User: The target is a YopX family protein from Clostridium: MSRFKFRIWDNANLKMYNKAIVGNFPETVPMVLIEGNWLHIEPKLCEVMQCTGIKDINKQFIYEGDICEVTYCNFDGKPYDNSLIREVKWKSSSYRLCENYCGTELSSSLTTKDIFSVKVIGNIYEGIKDEFYKSVSKC

The starting binder is a nanobody, numbered sequentially along its chain: QVQLVESGGGLVQPGGSLRLSCAASRSSLDVLLMGWYRQAPGKERESVASHMGYDLTDYADSVKGRFTISRDNAKNTVYLQMNSLKPEDTAVYYCTTKDFDRDERSWGQGTQVTVSS

The two are predicted to dock like this:
């Protein structure tokens, strides 16, 4: 069940853990695998990101907090020539592709049929590594 | 349901300019795709221009370089600047939107653009 996969960002050590589980008793209990051992991380010291269950164009699972290059279709079902850069968020009881521009946020469902393609290009904690995308600032 | 209010149509001479505007009634910022279609007498409705997100645009080949679509996202308003108008641009111009979450398309009432000597 791909939706029960997690990754955890450790705010204290600035490190992403891709081998993670989340328990729920007595409270949310995030755990990461370190040197063969499952260790608790204090919930206030980390950020838990759930897998959406959806794969990008490269067959990689999309997670909360991912930054994606998104190509949408126009009214005629044809892809636009350029793409949008959007963050994956849990919002309005769904996973959404969100873009904030000058204090205004626009979003679409991650599963809308009007998406031609989605490509994960980074995440909000580790940033975007490709210099091509880093040059796009509108405010 | 989104309501669309169009304005800016009229009569203009060849080579002239007009600016159409279309305001969406919802204050929601989730209206992602807005655009313009047109229908000339005896013809089917055709796409003219579309605007997605903050800066994605697309144009029919017949209007590229002459028409510019823009959007004020704070007001949910799209504009069509029409320059170098030709008689073949004479049509009723319709504003349209698509709500991706509900898969719903909405249309304005249309505004007449007439290009003639």
């Amino acid at each position: 069940m791909s939706r029960f996969k997690f990754r955890i960002w450790d705010n204290a050590n600035l490190k992403m853990y891709n081998k993670a589980i989340v328990g729920n008793f007595p409270e949310t209990v995030p755990m990461v695998l370190i040197e063969g051992n499952w260790l608790h991380i204090e919930p206030k010291l980390c950020e838990v990101m759930q897998c959406t269950g959806i794969k990008d164009i490269n067959k990689q699972f999309i997670y909360e907090g991912d930054i994606c290059e998104v190509t949408y279709c126009n009214f005629d079902g044809k892809p636009y020539d350029n793409s949008l850069i959007r963050e994956v968020k849990w919002k309005s009881s769904s996973y959404r592709l969100c873009e904030n521009y000058c204090g205004t946020e626009l979003s679409s469902s991650l599963t809308t049929k009007d998406i031609f393609s989605v490509k994960v290009i980074g995440n909000i904690y580790e940033g975007i590594k490709d210099e091509f995308y880093k040059s796009v600032s509108k405010c | 349901q989104v309501q669309l209010v169009e304005s800016g149509g009229g009569l203009v001479q060849p080579g002239g300019s007009l600016r159409l505007s279309c305001a969406a009634s919802r204050s929601s910022l989730d209206v992602l795709l807005m655009g313009w279609y047109r229908q000339a007498p005896g013809k089917e409705r055709e796409s003219v221009a579309s605007h997605m997100g903050y800066d994605l645009t697309d144009y029919a080949d017949s209007v590229k370089g002459r028409f510019t679509i823009s959007r004020d996202n704070a007001k949910n308003t799209v504009y069509l600047q029409m320059n170098s108008l030709k008689p073949e641009d004479t049509a009723v111009y319709y504003c349209t939107t698509k709500d991706f979450d509900r898969d719903e398309r909405s249309w304005g009432q249309g505004t007449q653009v007439t290009v003639s000597s």

Nothing here is measured in a lab, so every structure and outcome is a computed prediction.

Assume K98R is introduced in the binder's CDR3. Is binding predicted to drop?

Model: No, it's predicted to stay level. Arginine, like lysine, lies against the target's F75 and forms a salt bridge with its D114, so either positive side chain seems to serve. The starting design remains the template, the best design so far.

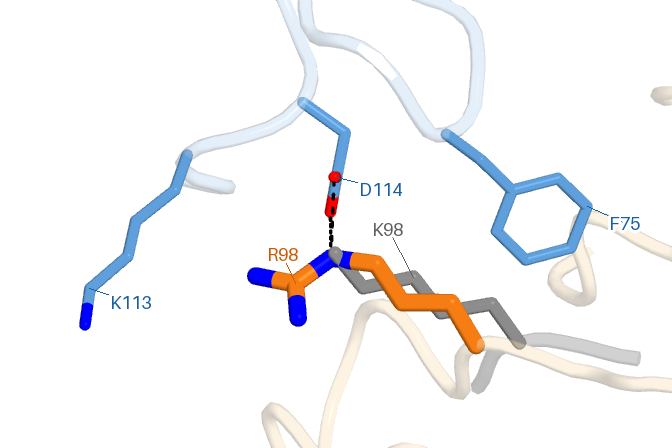
K98R beside target F75, K113 and D114, with the old side chain gray, the new one orange and target residues blue. In every panel, a dashed line is a polar contact in that particular model; the text follows the consensus of the predictions, so the two can differ.

User: Would D58T, in CDR2, hurt how this binder sticks to the target?

Model: Yes, it's predicted to hurt. Threonine still touches target Y80 but loses aspartate's hydrogen bond to target N74, which probably explains the cost. D58 stays.

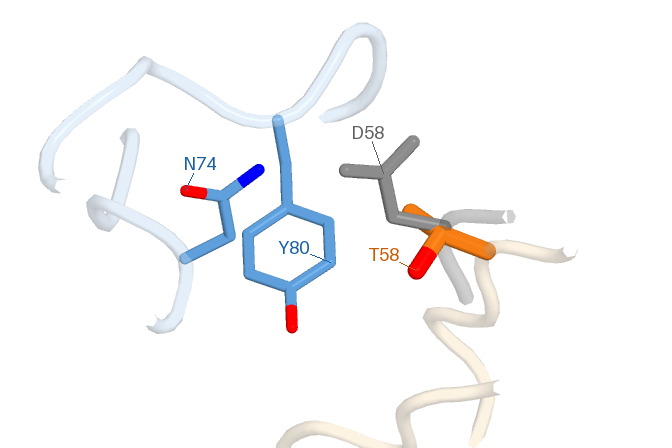
D58T with target N74 and Y80.

User: True or false: L32Y, in CDR1, makes this a weaker binder.

Model: False; predicted binding barely shifts. Leucine rests on the target's L106, S107 and S108, whereas tyrosine finds no lasting contact. Binder D55 also loses its salt bridge to target K138, and binder F100 its contact with target T112. These contacts appear dispensable, and the template keeps L32.

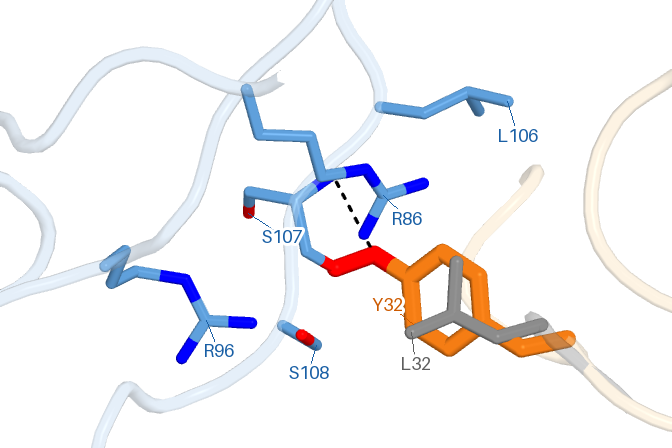
L32Y with target R86, R96, L106, S107 and S108.

User: Does F100L, in CDR3, give the target a stronger partner than the template?

Model: Yes, a stronger partner is predicted. Both residues fit against target Y72 and D114, but leucine's backbone hydrogen-bonds to target T112, which phenylalanine only touches. The smaller side chain may let the loop settle into that bond. F100L joins the template.

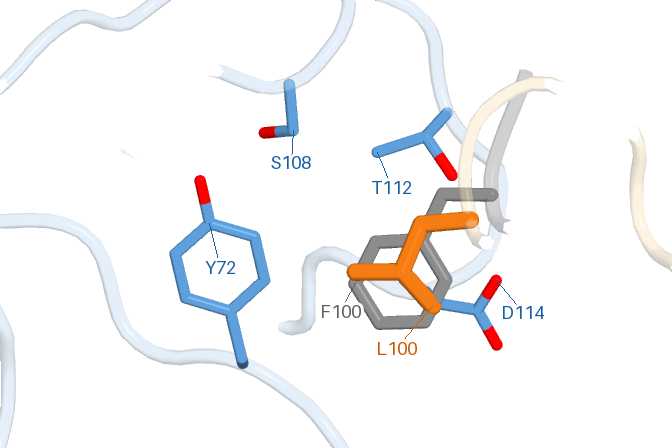
F100L with target Y72, S108, T112 and D114.

User: After K98L, how well does this new template bind?

Model: Less well, the predictions say. Leucine keeps the contact with target F75 but loses the packing and salt bridge with target D114. Pairing with that acid apparently outweighs lysine's closeness to the target's positive K113. K98 stays.

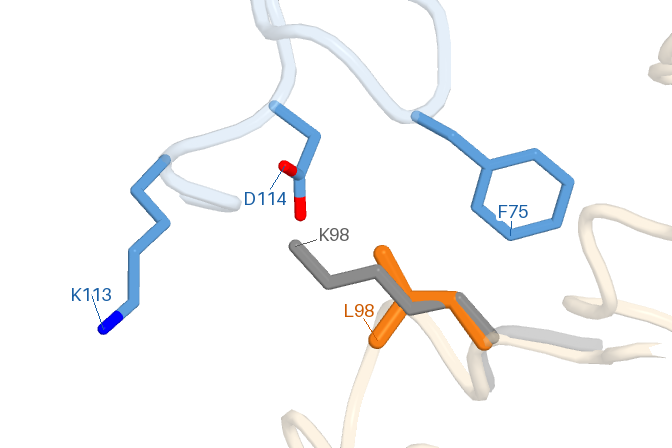
K98L with target F75, K113 and D114.

User: Is the L56Y variant, altered in CDR2, predicted to bind more strongly?

Model: No, it's predicted to bind far more weakly. Leucine nestles against target Y80, N82, S83 and L84. Tyrosine adds a hydrogen bond to the S83 backbone but loses Y80, suggesting that its ring is too bulky to sit as leucine does. L56 stays.

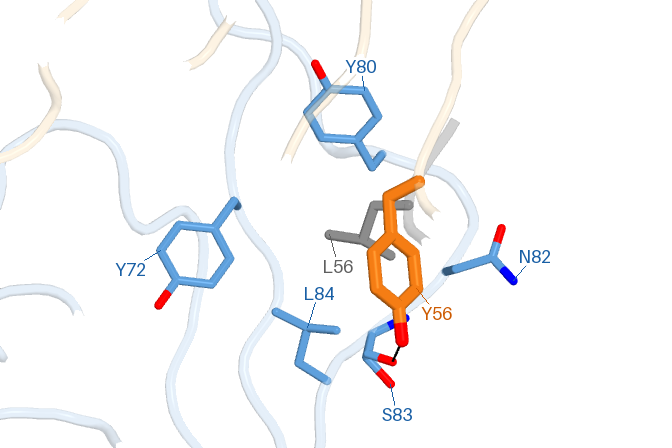
L56Y with target Y72, Y80, N82, S83 and L84.

User: Assume T97H is introduced in CDR3. Is binding predicted to drop?

Model: No, it's predicted to hold steady. Threonine only grazes target F75, and histidine makes no consistent contact, so there seems little to lose. The template is unchanged.

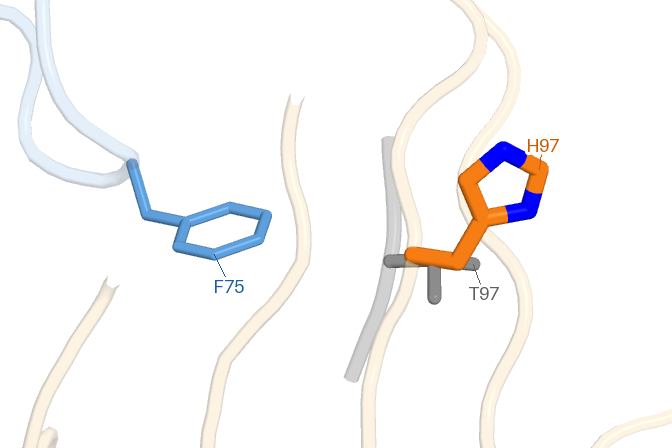
T97H with target F75.

User: Would T97V hurt binding?

Model: No, no real effect is expected. Valine resembles threonine in shape and brushes target F75 just as lightly, so the hydroxyl appears unimportant. T97 stays.

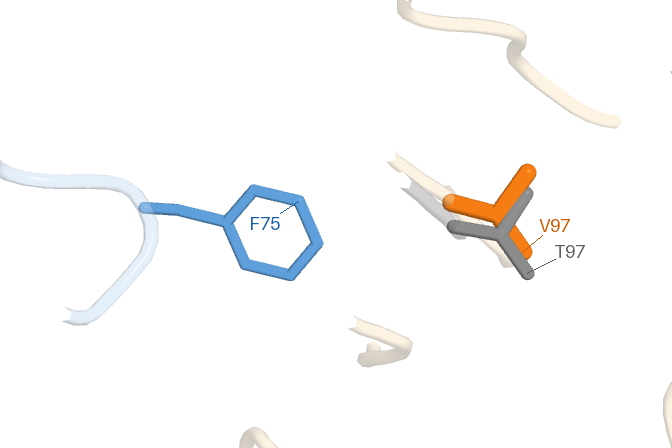
T97V with target F75.

User: True or false: L29Q, in CDR1, weakens binding.

Model: False; computed binding hardly moves. Glutamine gives up leucine's contact with target T104, while binder Y54 gains a hydrogen bond to the backbone of target Y101. The changes may offset each other, or both may be minor. L29 stays.

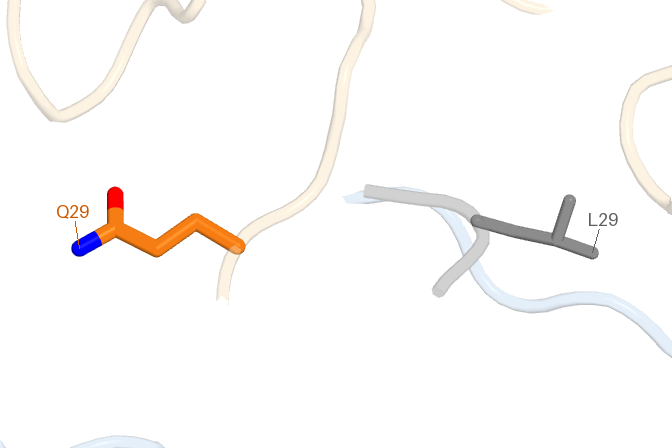
L29Q, with the old binder laid onto the new pose and no target residue near enough to draw.

User: Does Y54H, in CDR2, make a stronger partner for the target?

Model: Yes, it's predicted to. Tyrosine lies against target Y101 and L106. Histidine keeps Y101, trades L106 for the target's L84 and E99, and hydrogen-bonds to E99. A compact ring that can donate a hydrogen bond plausibly suits this partly acidic patch. Y54H is carried forward.

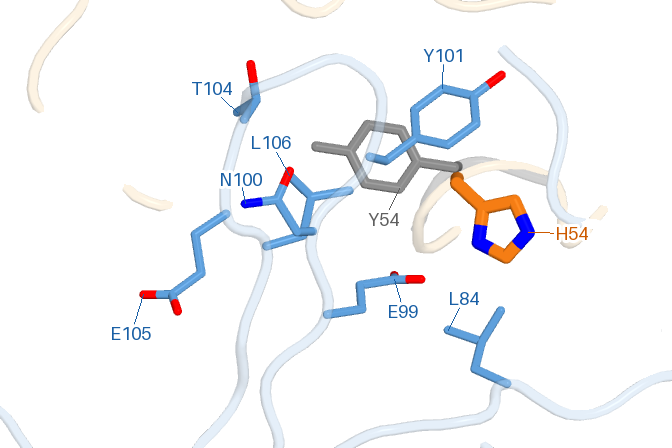
Y54H with target L84, E99, Y101, L106 and their neighbors.

User: After M52Y, also in CDR2, how well does the binder bind?

Model: Better than before, by prediction. Tyrosine keeps methionine's contacts with target Y72 and Y80, reaches target L84 and R86, and hydrogen-bonds to R86 and the target's S107 backbone. The broad ring may fill this site better, though this variant alone cannot separate packing from hydrogen bonding. M52Y enters the template.

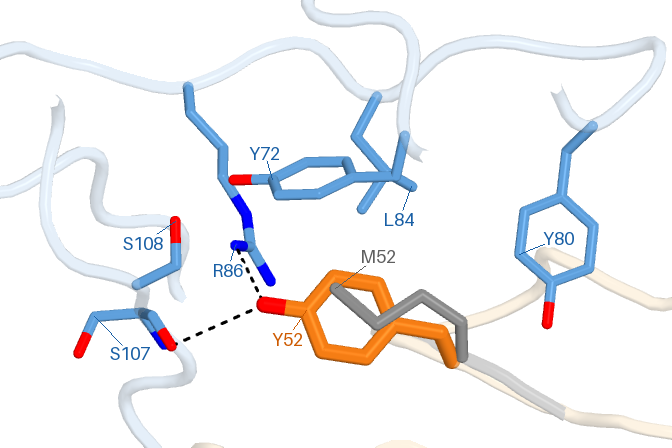
M52Y with target Y72, Y80, L84, R86, S107 and S108.

User: Is the D30V variant, altered in CDR1, predicted to bind more strongly?

Model: No, it appears comparable. Both residues touch target L106 and hydrogen-bond to target S107. That bond runs from backbone to backbone, which is probably why the side chain matters little. D30 stays.

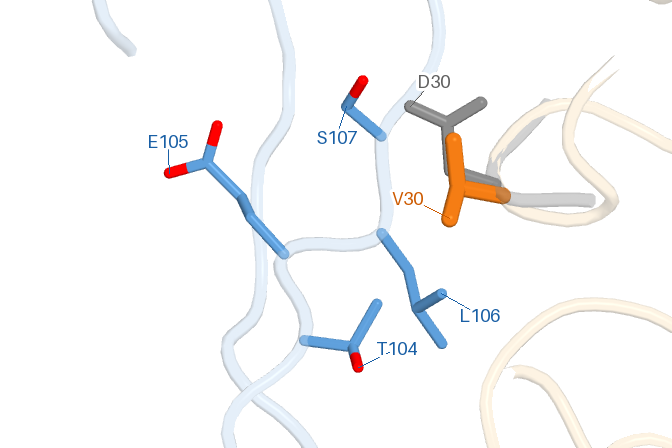
D30V with target T104, E105, L106 and S107.

User: Assume D58E is introduced. Is binding predicted to drop?

Model: No, it's predicted to stay level. Glutamate no longer packs against target N74 but preserves the hydrogen bond to it, along with the contact with target Y80. Set beside D58T, this suggests the bond is what counts. The template keeps D58.

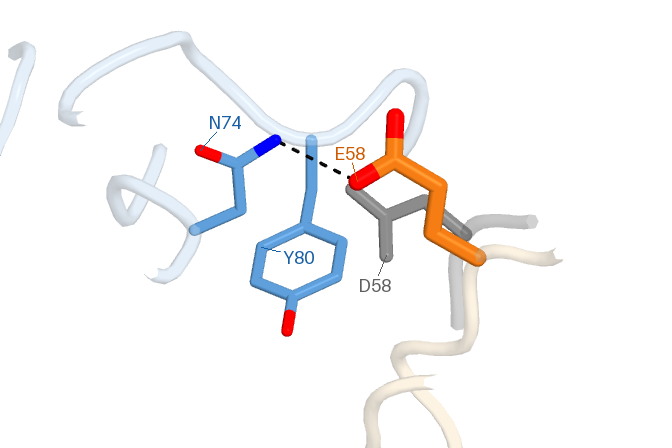
D58E with target N74 and Y80.

User: Would Y52F hurt the binder's hold on the target?

Model: No, little effect is predicted. Without the hydroxyl, the contact with target R86 and both hydrogen bonds vanish, yet the ring still meets target Y72, Y80 and L84. The gain over methionine therefore probably comes from aromatic packing. Y52 stays.

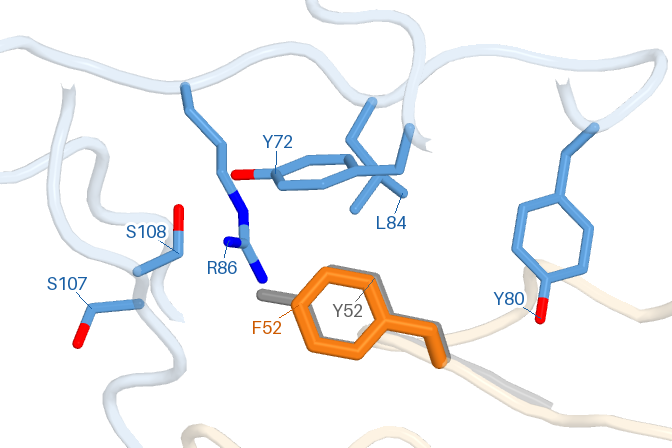
Y52F with target Y72, Y80, L84, R86, S107 and S108.

User: True or false: T57S, in CDR2, makes the binder weaker.

Model: False; modelled binding is much the same. Either residue only skims target Y80. Binder H54 gains a backbone hydrogen bond to target E99, and binder R71 a contact with target L106, without evident benefit. T57 stays.

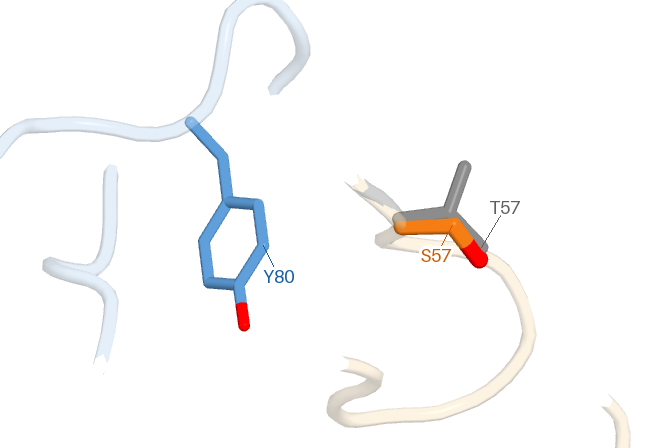
T57S with target Y80.

User: Does D101R, in CDR3, give the target a stronger partner than the template?

Model: No, a weaker one is predicted. Aspartate forms a salt bridge with target R96 and a hydrogen bond to the backbone of target S109. Arginine loses both and sets a positive charge against R96, a likely source of repulsion. Elsewhere, binder L100 and D103 gain contacts, while binder L33, H54 and L56 lose some packing. D101 stays.

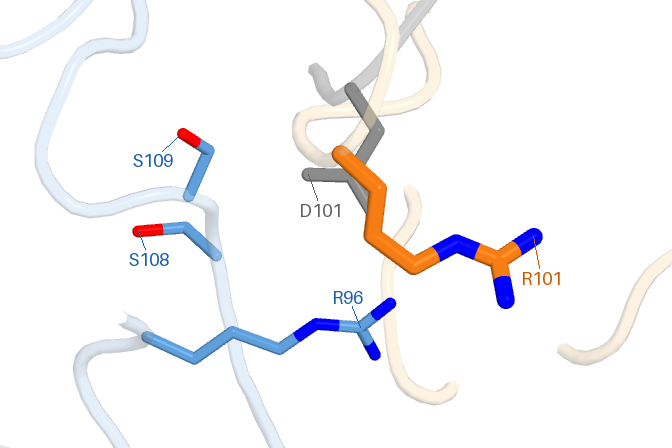
D101R with target R96, S108 and S109.

User: Which design comes out best overall?

Model: The M52Y/Y54H/F100L design is predicted to bind far better than the starting nanobody, with a confidently modelled interface. Its sequence is: QVQLVESGGGLVQPGGSLRLSCAASRSSLDVLLMGWYRQAPGKERESVASHYGHDLTDYADSVKGRFTISRDNAKNTVYLQMNSLKPEDTAVYYCTTKDLDRDERSWGQGTQVTVSS

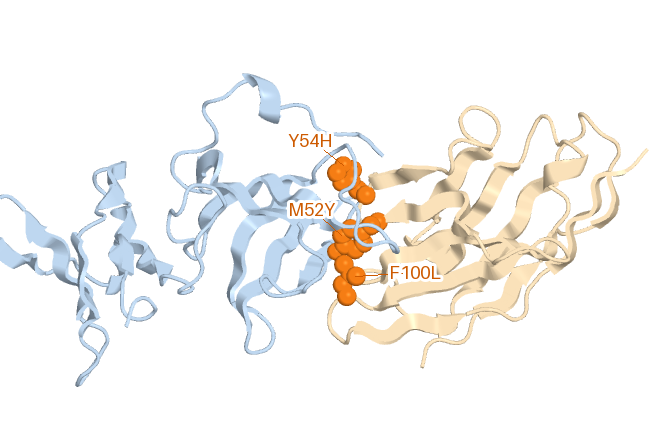
The whole final complex, with the target pale blue, the binder pale orange and the M52Y/Y54H/F100L side chains as orange spheres.

User: What does this target want from a binder?

Model: In CDR2, the predictions favor close packing on the target's Y72, Y80 and L84, using an aromatic ring at binder position 52 and leucine at 56. They also favor histidine at 54 facing target E99, and either acidic residue at 58 to hydrogen-bond with target N74.

In CDR3, they favor complementary charges: lysine or arginine at 98 for target D114, and aspartate at 101 for target R96. Leucine is preferred to phenylalanine at 100. Binder L33, Y37, S50, T96 and R105 surround target F75, and binder D103 pairs with target K113, though no variant tests these positions.

The substitutions tried at binder positions 29, 30, 32, 57 and 97 make little predicted difference. The predictions argue against a bulky tyrosine at 56, threonine at 58, removing the charge at 98 and reversing it at 101.